# Mutating a minibinder against an Acidithiobacillus ferredoxin

The target is a ferredoxin family protein from Acidithiobacillus.

Target sequence: MPHVITENCIMCRYGSCVDVCPVVCFHEGPNFMTIDPAECVDCGICVNACEANAIFPAAQLPPSLAHYQRLNEALSAVWPLVIEASGPLTDADAWNGAIGKLQHLVGRMNHSGG

Starting binder sequence: GEERVKEVIRDLMVEWYPRLLRRLIELLGEVSYEETLEMMDEEIDRVFEKEGYSPSFENELSEEFMKLMGRVVARFKKRLFRLARRRLRRRRRQ

The two are predicted to dock like this:
């Protein structure tokens, strides 16, 4: 089972997960990062690197965050693959720990209009 | 001990390295394959020089081992990326 990036990454996107990943499976959006489940080797190294504590093994994903598994897969299909993260968003620290962040996700890189 | 932990790290990196190299070639152009294995060992040694050995590193599931592994990966990737960019710049100038 792959790892999944979840809600607290939204508006933070620290990017330390990219630095420590032994493969290249991260895709970067405007204010969120996703893991391509097809490329993840399920090593777990990224979990402790994430300043937002947003990364879970899929098998341990809390039910309230379960929808992020599909969201990681879908957004990885349209967002660019990155080997170096762009760095934390300007207000990352202020948003770290905020609740209800799904409404703030910037998902439109010409991928989903609803 | 330290040498055993280094060997565990090396074995994991060798298992994952072909996937990493394939993506680096696709994204950055040519990367010297033959020299990168020596760089891997050098970065492992440098991390231990900086942090020292801890018995907690013997447990591959520990938080301490995962952090150690992450530092090795980050250092190795950064060095590979710099090498690939230097070679790409030299080719463009020619």
């Amino acid at each position: 089972m792959p790892h999944v990036i979840t809600e607290n990454c939204i508006m933070c996107r620290y990017g330390s997960c990219v630095d420590v990943c032994p493969v290249v499976c991260f895709h970067e959006g405007p204010n969120f990062m996703t893991i391509d489940p097809a490329e993840c080797v399920d090593c777990g190294i990224c979990v402790n690197a994430c300043e937002a504590n947003a990364i879970f093994p899929a098998a341990q994903l809390p039910p309230s965050l379960a929808h992020y598994q599909r969201l990681n897969e879908a957004l990885s299909a349209v967002w660019p693959l990155v080997i170096e993260a762009s760095g934390p968003l300007t207000d990352a620290d202020a948003w770290n720990g905020a609740i209800g962040k799904l409404q703030h996700l910037v998902g439109r890189m010409n991928h989903s209009g609803g | 001990g330290e040498e055993r932990v280094k060997e565990v790290i090396r074995d994991l990196m060798v298992e994952w390295y072909p996937r990493l190299l394939r993506r680096l070639i696709e994204l950055l152009g040519e990367v010297s394959y033959e020299e990168t294995l020596e760089m891997m060992d050098e970065e492992i040694d440098r991390v231990f020089e900086k942090e020292g050995y801890s018995p907690s590193f013997e447990n591959e599931l520990s938080e301490e081992f995962m952090k150690l592994m992450g530092r090795v990966v980050a250092r190795f990737k950064k060095r590979l990326f710099r090498l690939a960019r230097r070679r790409l710049r030299r080719r463009r100038r020619q």

All structures here, and all verdicts on whether binding rises, falls or holds, are computed rather than measured.

1. What do R22L and G70D do to the strength of the complex? In the starting binder, our first parent sequence, R22 forms a salt bridge with target E39, and G70 grazes target V20 and I45. The mutations are predicted to weaken it greatly, leaving no reliable binding pose. Leucine cannot pair with a carboxylate, and aspartate puts a charge beside nonpolar side chains, so either could be responsible.

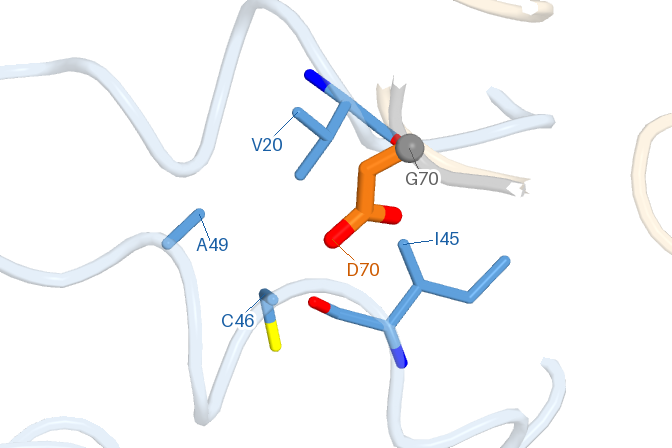
G70D near target V20 and I45, laid onto the parent's pose, with the old side chain gray, the new one orange and target residues blue. Dashes in these pictures mark polar contacts in a single prediction; the description keeps to bonds found in a majority of the models.

2. Would W16F and L20M be worth keeping, given that binder W16 lies against target P22, V41, C43 and I45, while L20 only brushes P22 and V24? No, predicted binding declines. F16 keeps the other contacts but loses I45, M20 settles against P22, and binder R19 gains a hydrogen bond to the backbone of target E39. The smaller ring probably covers this nonpolar patch less fully, though M20 may contribute to the decline.

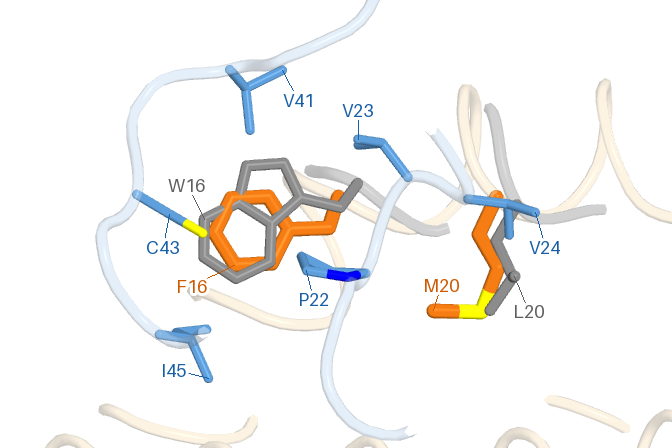
W16F and L20M beside target P22, V24, V41, C43 and I45.

3. Is it true that K50I and V73I leave binding unaffected? Binder K50, in helix 2, has no lasting target contact, and V73, in helix 3, rests on target V20 and P22. No, binding is predicted to rise, and this variant becomes the parent sequence. I73 touches the same residues and may fill the space better with its extra carbon. I50 stays clear of the target, but an indirect contribution cannot be excluded.

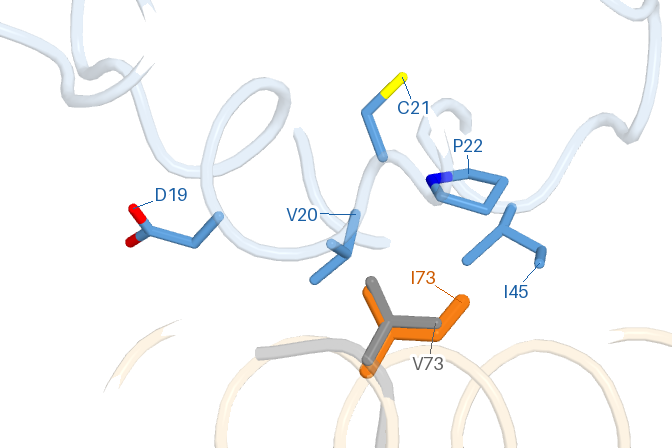
V73I next to target V20 and P22.

4. Is binding preserved, improved or reduced by L27G and E63Y, where binder L27 touches target I83 and E63 touches target N48? It is sharply reduced in the prediction, and the binder finds no dependable placement. Glycine removes a hydrophobic side chain and tends to destabilize helices, which could unsettle helix 1. The bulky tyrosine might also fit poorly beside N48.

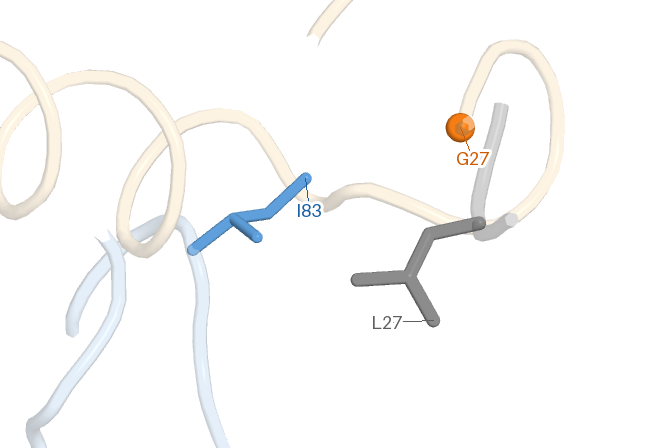
L27G near target I83, overlaid on the parent's pose.

5. How do R19T and K77Y affect the complex? Binder R19 lies along target V23 and V41, and K77 hydrogen-bonds to the backbone of target V18 and C21. The modelled complex is much weaker, with no trustworthy pose. Threonine lacks arginine's reach, and tyrosine cannot reproduce the way a lysine amine donates hydrogen bonds to several carbonyls, so both helices may lose a foothold.

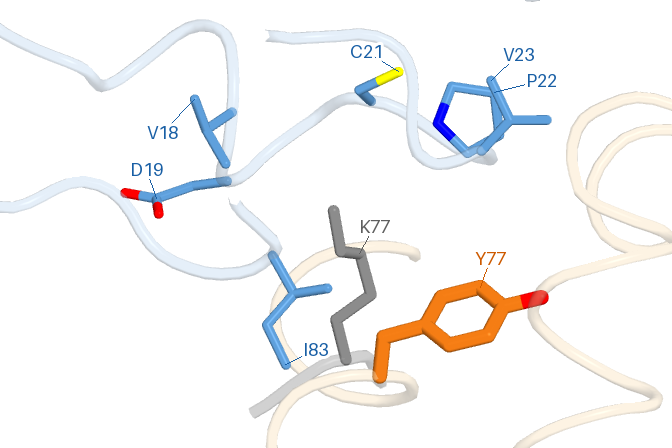
K77Y near target V18 and C21, placed on the parent's pose.

6. Are L27N and R85K worth adopting, when binder L27 contacts target I83 and R85 forms a salt bridge with target E84? No, predicted binding falls steeply, and the binder's position becomes uncertain. Lysine keeps the positive charge, which makes asparagine the likelier suspect: like glycine, it is a poor helix former with little hydrophobic surface. Neither replacement of L27 is tested alone, however.

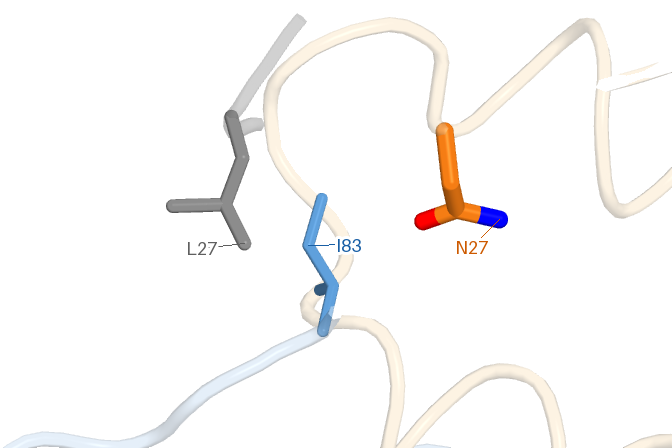
L27N beside target I83, superposed on the parent's pose.

7. Would binding stay the same with L28W and F81R? Both original binder residues touch target I83, and F81 also meets E84. No, it is expected to drop a long way, and no convincing complex emerges. Arginine might seem a good partner for E84, but it puts a charge where an aromatic ring covered I83. Tryptophan may also crowd that spot.

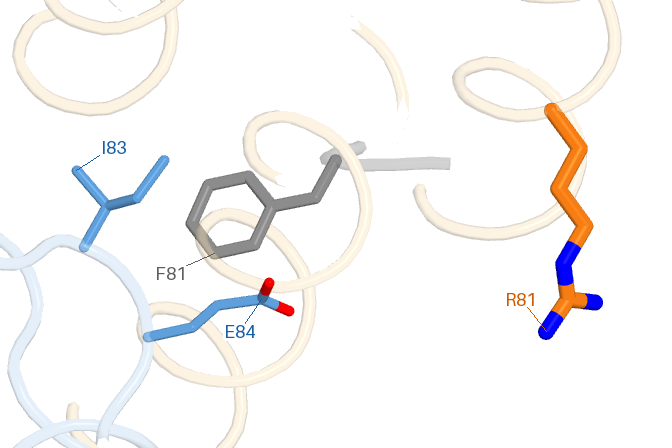
F81R by target I83 and E84, shown on the parent's pose.

8. Does binding hold, improve or decline after L28R and A74V, which replace the binder residues touching target I83 and D19, respectively? It declines severely in the model, which cannot settle on a pose. Arginine brings charge to a nonpolar contact. Valine is bulkier than alanine and less suited to a helix, so it may hinder the close approach of helix 3.

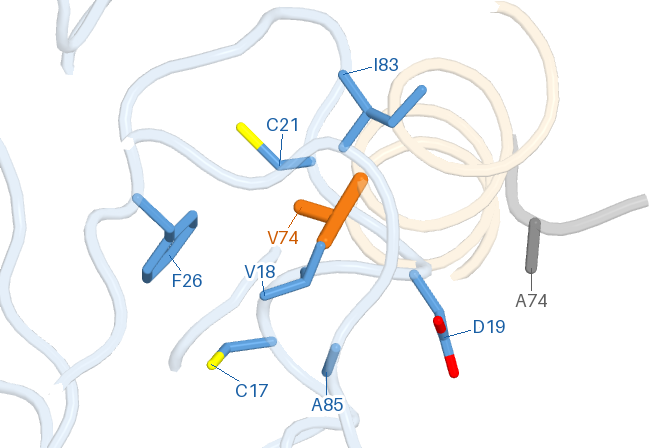
A74V near target V18 and D19, laid onto the parent's pose.

9. What happens to the complex with R23Q and I73E? In the parent sequence, R23 leans on target V24 and L81, and I73 on target V20 and P22. The complex is predicted to be far weaker, with no credible arrangement. Burying glutamate against valine and proline is probably costly, and glutamine gives up both length and positive charge near the acidic target residue E39.

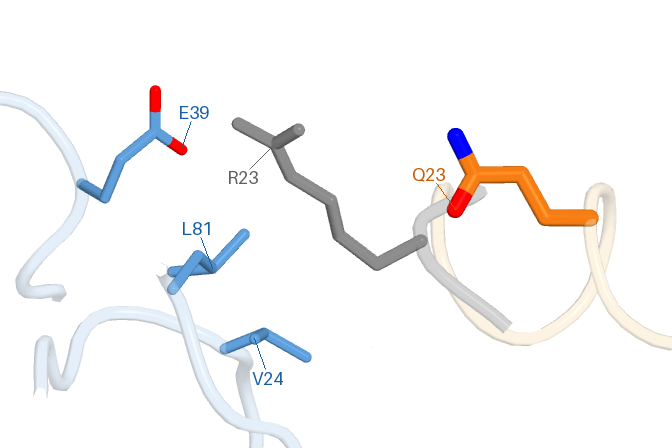
R23Q among target V24, E39 and L81, overlaid on the parent's pose.

10. Is there a case for keeping W16F with M69L? Binder W16 spans target P22, V41, C43 and I45, and M69 also touches I45. No, computed binding is much poorer. L69 still meets I45, and binder R23 gains a hydrogen bond to the backbone of target V24, but F16 retains only P22 and V41. Both W16F variants lose that residue's contact with I45, suggesting that tryptophan's reach matters.

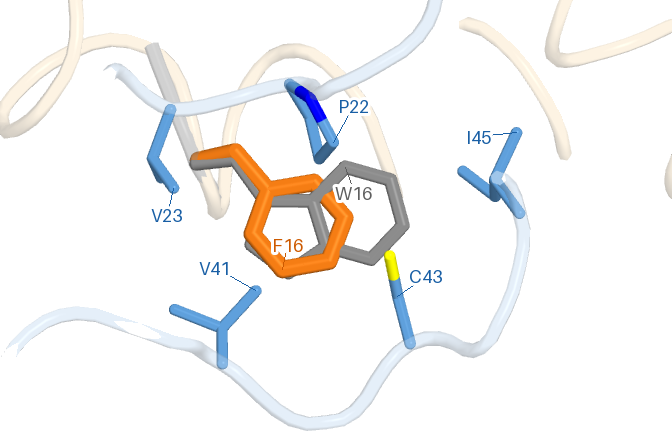
W16F facing target P22, V41, C43 and I45.

11. Do I73W and A74Y leave binding unchanged, given that binder I73 sits on target V20 and P22 and A74 on target D19? No, a large drop is predicted. W73 keeps P22 but loses V20, while Y74 still touches D19. Two large neighboring rings may keep helix 3 from seating closely, so the added bulk brings no new partners.

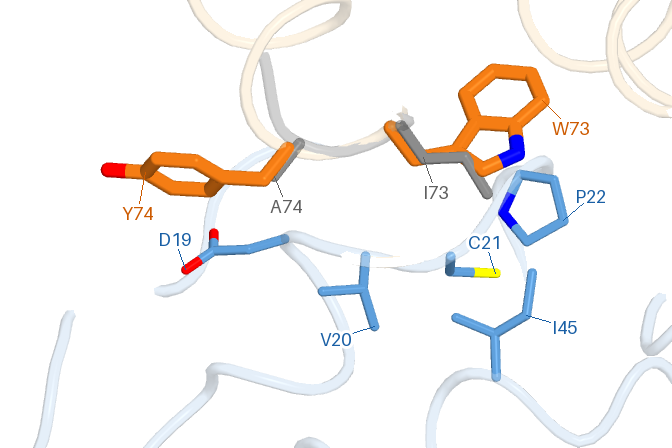
I73W and A74Y against target D19, V20 and P22.

12. Is binding preserved, improved or reduced following A74L and K77M? Binder A74 touches target D19, and K77 bonds to the backbone of target V18 and C21. Predicted binding is greatly reduced, and no clear pose remains. Methionine resembles lysine in shape but lacks the amine that makes those hydrogen bonds. Leucine may also be too large, as every enlargement of A74 has come in a much poorer variant.

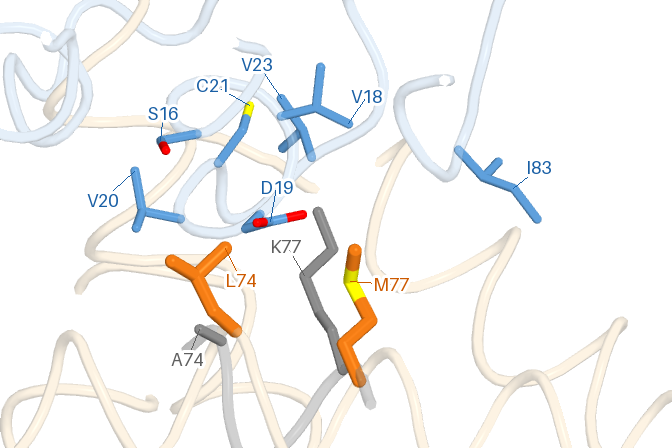
K77M and A74L near target V18, D19 and C21, placed on the parent's pose.

13. What do E63T and K67S do to the strength of the complex, when both original binder residues lie against target N48? Nothing notable, according to the prediction, and the parent sequence stays. T63 only skims N48, and S67 has no consistent target contact. This polar edge of the interface therefore seems to contribute little.

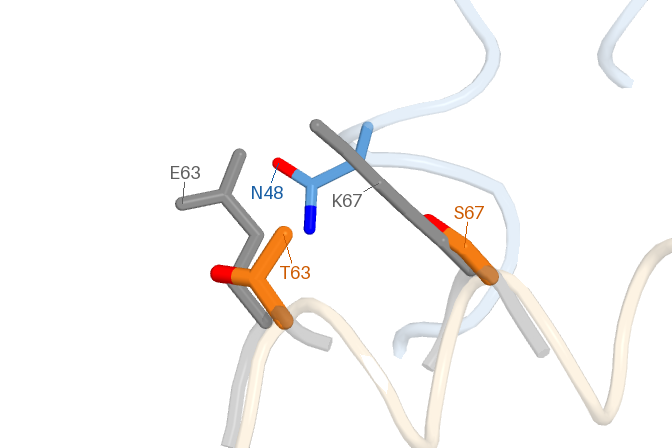
E63T and K67S near target N48.

14. Would S32T and P55E be worth keeping, considering that both positions lie in binder loops with no regular target contact? Yes, predicted binding improves, and both pass into the parent sequence. Neither new residue engages the target, and binder L27 loses its contact with target I83. The contacts do not explain the gain, which might come from the loops positioning the helices differently.

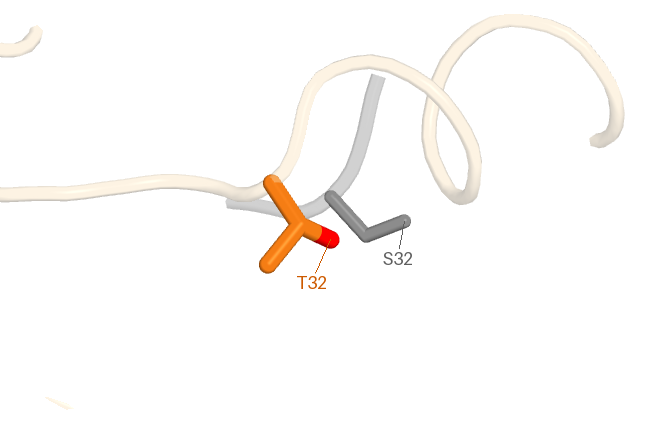
S32T, with no target residue close enough to be drawn.

15. Is binding indifferent to L12K and M39I? Neither binder L12, in helix 1, nor binder M39, in helix 2, stays in touch with the target. No, it is predicted to rise, making this the new parent sequence. The new residues also remain off the interface, but target V24 gains a backbone hydrogen bond from binder R23 and a contact with binder L24. Meanwhile binder L27, L28 and F81 let go of target L81, I83 and E84, respectively. A small repositioning of helix 1 may underlie the gain.

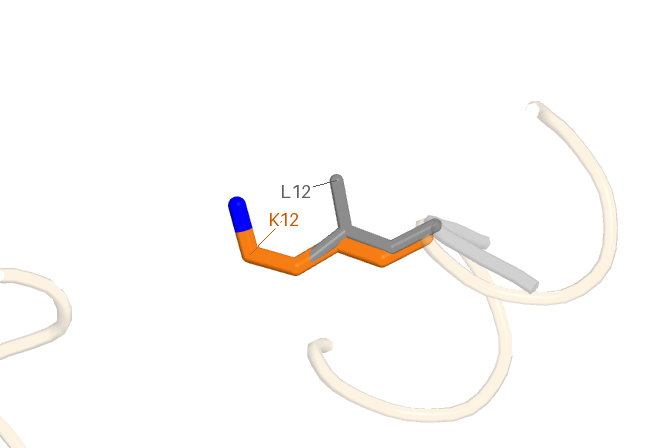
L12K, with no target residue near enough to appear.

16. Does binding survive, improve or suffer with W16V and R85N? Binder W16 covers target P22, V41, C43 and I45, and R85 pairs with target E84. It suffers heavily in the model. Neither new residue holds on to the target. Binder Y17 picks up P22 and V41, and L20 picks up P22, but R19 loses target V23 and V41, and R23 loses its hydrogen bond to V24. Valine is probably too small for the patch, and the lost salt bridge may add to the cost.

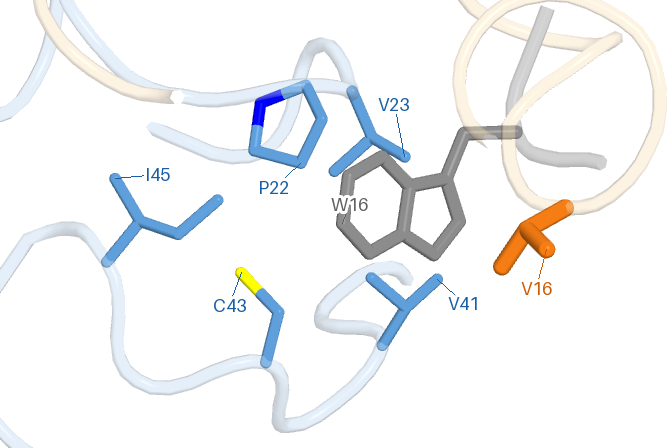
W16V opposite target P22, V41, C43 and I45.

17. How does the complex respond to R23K and E63H? Binder R23 now touches target V24 and E39, with a hydrogen bond to the V24 backbone and a salt bridge to E39, while E63 touches target N48. The complex is predicted to weaken. K23 lies against target V24 and L81 but makes neither polar link. H63 gains a hydrogen bond to N48, as binder K67 loses contact there. Arginine's broad guanidinium group probably serves two partners in a way that lysine does not.

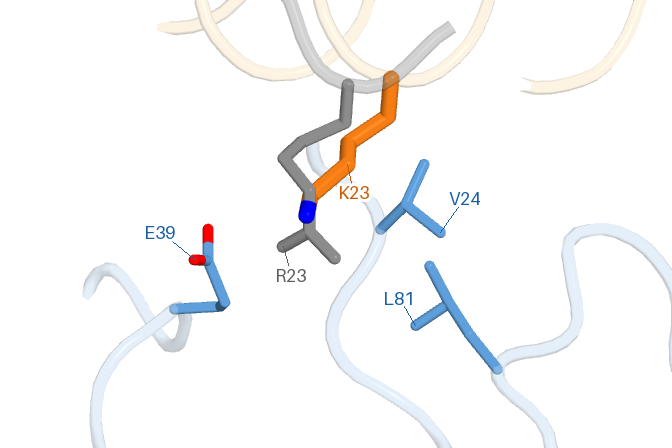
R23K beside target V24, E39 and L81.

18. Should L20H and E63S be adopted, where binder L20 rests on target V23 and E63 on target N48? No, expected binding declines sharply. H20 still meets V23, and S63 hardly reaches N48. Binder R19 loses target V23 and V41 and R23 loses its packing on V24, despite new contacts from binder L27 to V24 and F81 to E84. Since shortening E63 was tolerated earlier, the polar histidine is the likelier cause, perhaps by displacing its neighbors.

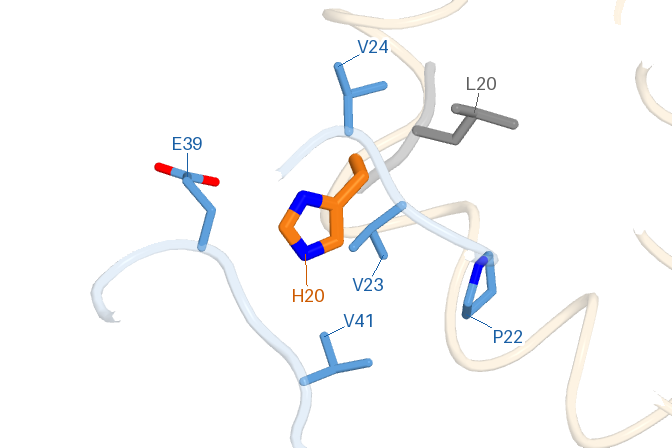
L20H near target P22, V23 and V24.

The best design is variant 15, which carries L12K, S32T, M39I, K50I, P55E and V73I. Its modelled interface is confident, and its predicted binding is far better than that of the starting binder.

Final binder sequence: GEERVKEVIRDKMVEWYPRLLRRLIELLGEVTYEETLEIMDEEIDRVFEIEGYSESFENELSEEFMKLMGRVIARFKKRLFRLARRRLRRRRRQ

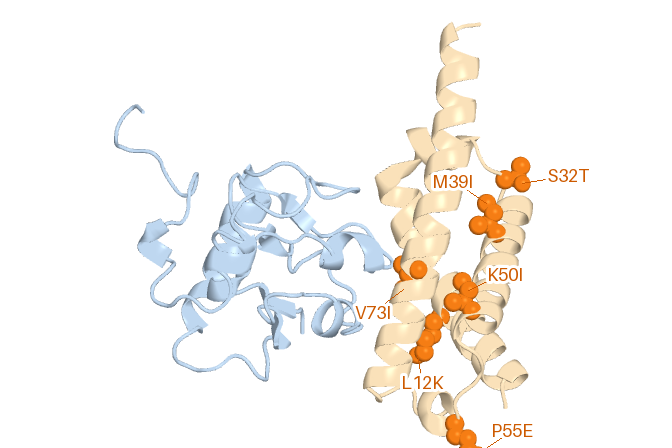
The final complex, with the target pale blue, the binder pale orange and the side chains that differ from the start as orange spheres.

What does this target want from a binder? Since mutations came in pairs, preferences at single positions are inferences. The predictions favor hydrophobic cover of the target surface around P22: a large tryptophan at binder position 16, leucines at 20 and 24, and a medium aliphatic residue such as isoleucine at 73. Binder M66 and M69 cover target I45, F81 covers I83, and a small alanine at 74 appears to let helix 3 sit close.

Around this patch, the predictions favor long, positively charged binder residues: R19 along target V23 and V41, R22 and R23 toward E39, R85 toward E84, and K77 at the backbone of V18 and C21. They disfavor shrinking W16, enlarging positions 73 and 74 together, removing the amine of K77, and putting charged or polar groups on the nonpolar contacts. Leucines at 27 and 28 seem safest retained, even though their target contacts fade. Binder positions 63 and 67 tolerate some smaller polar residues, and positions away from the interface deserve exploring, since five of the six retained mutations lie there.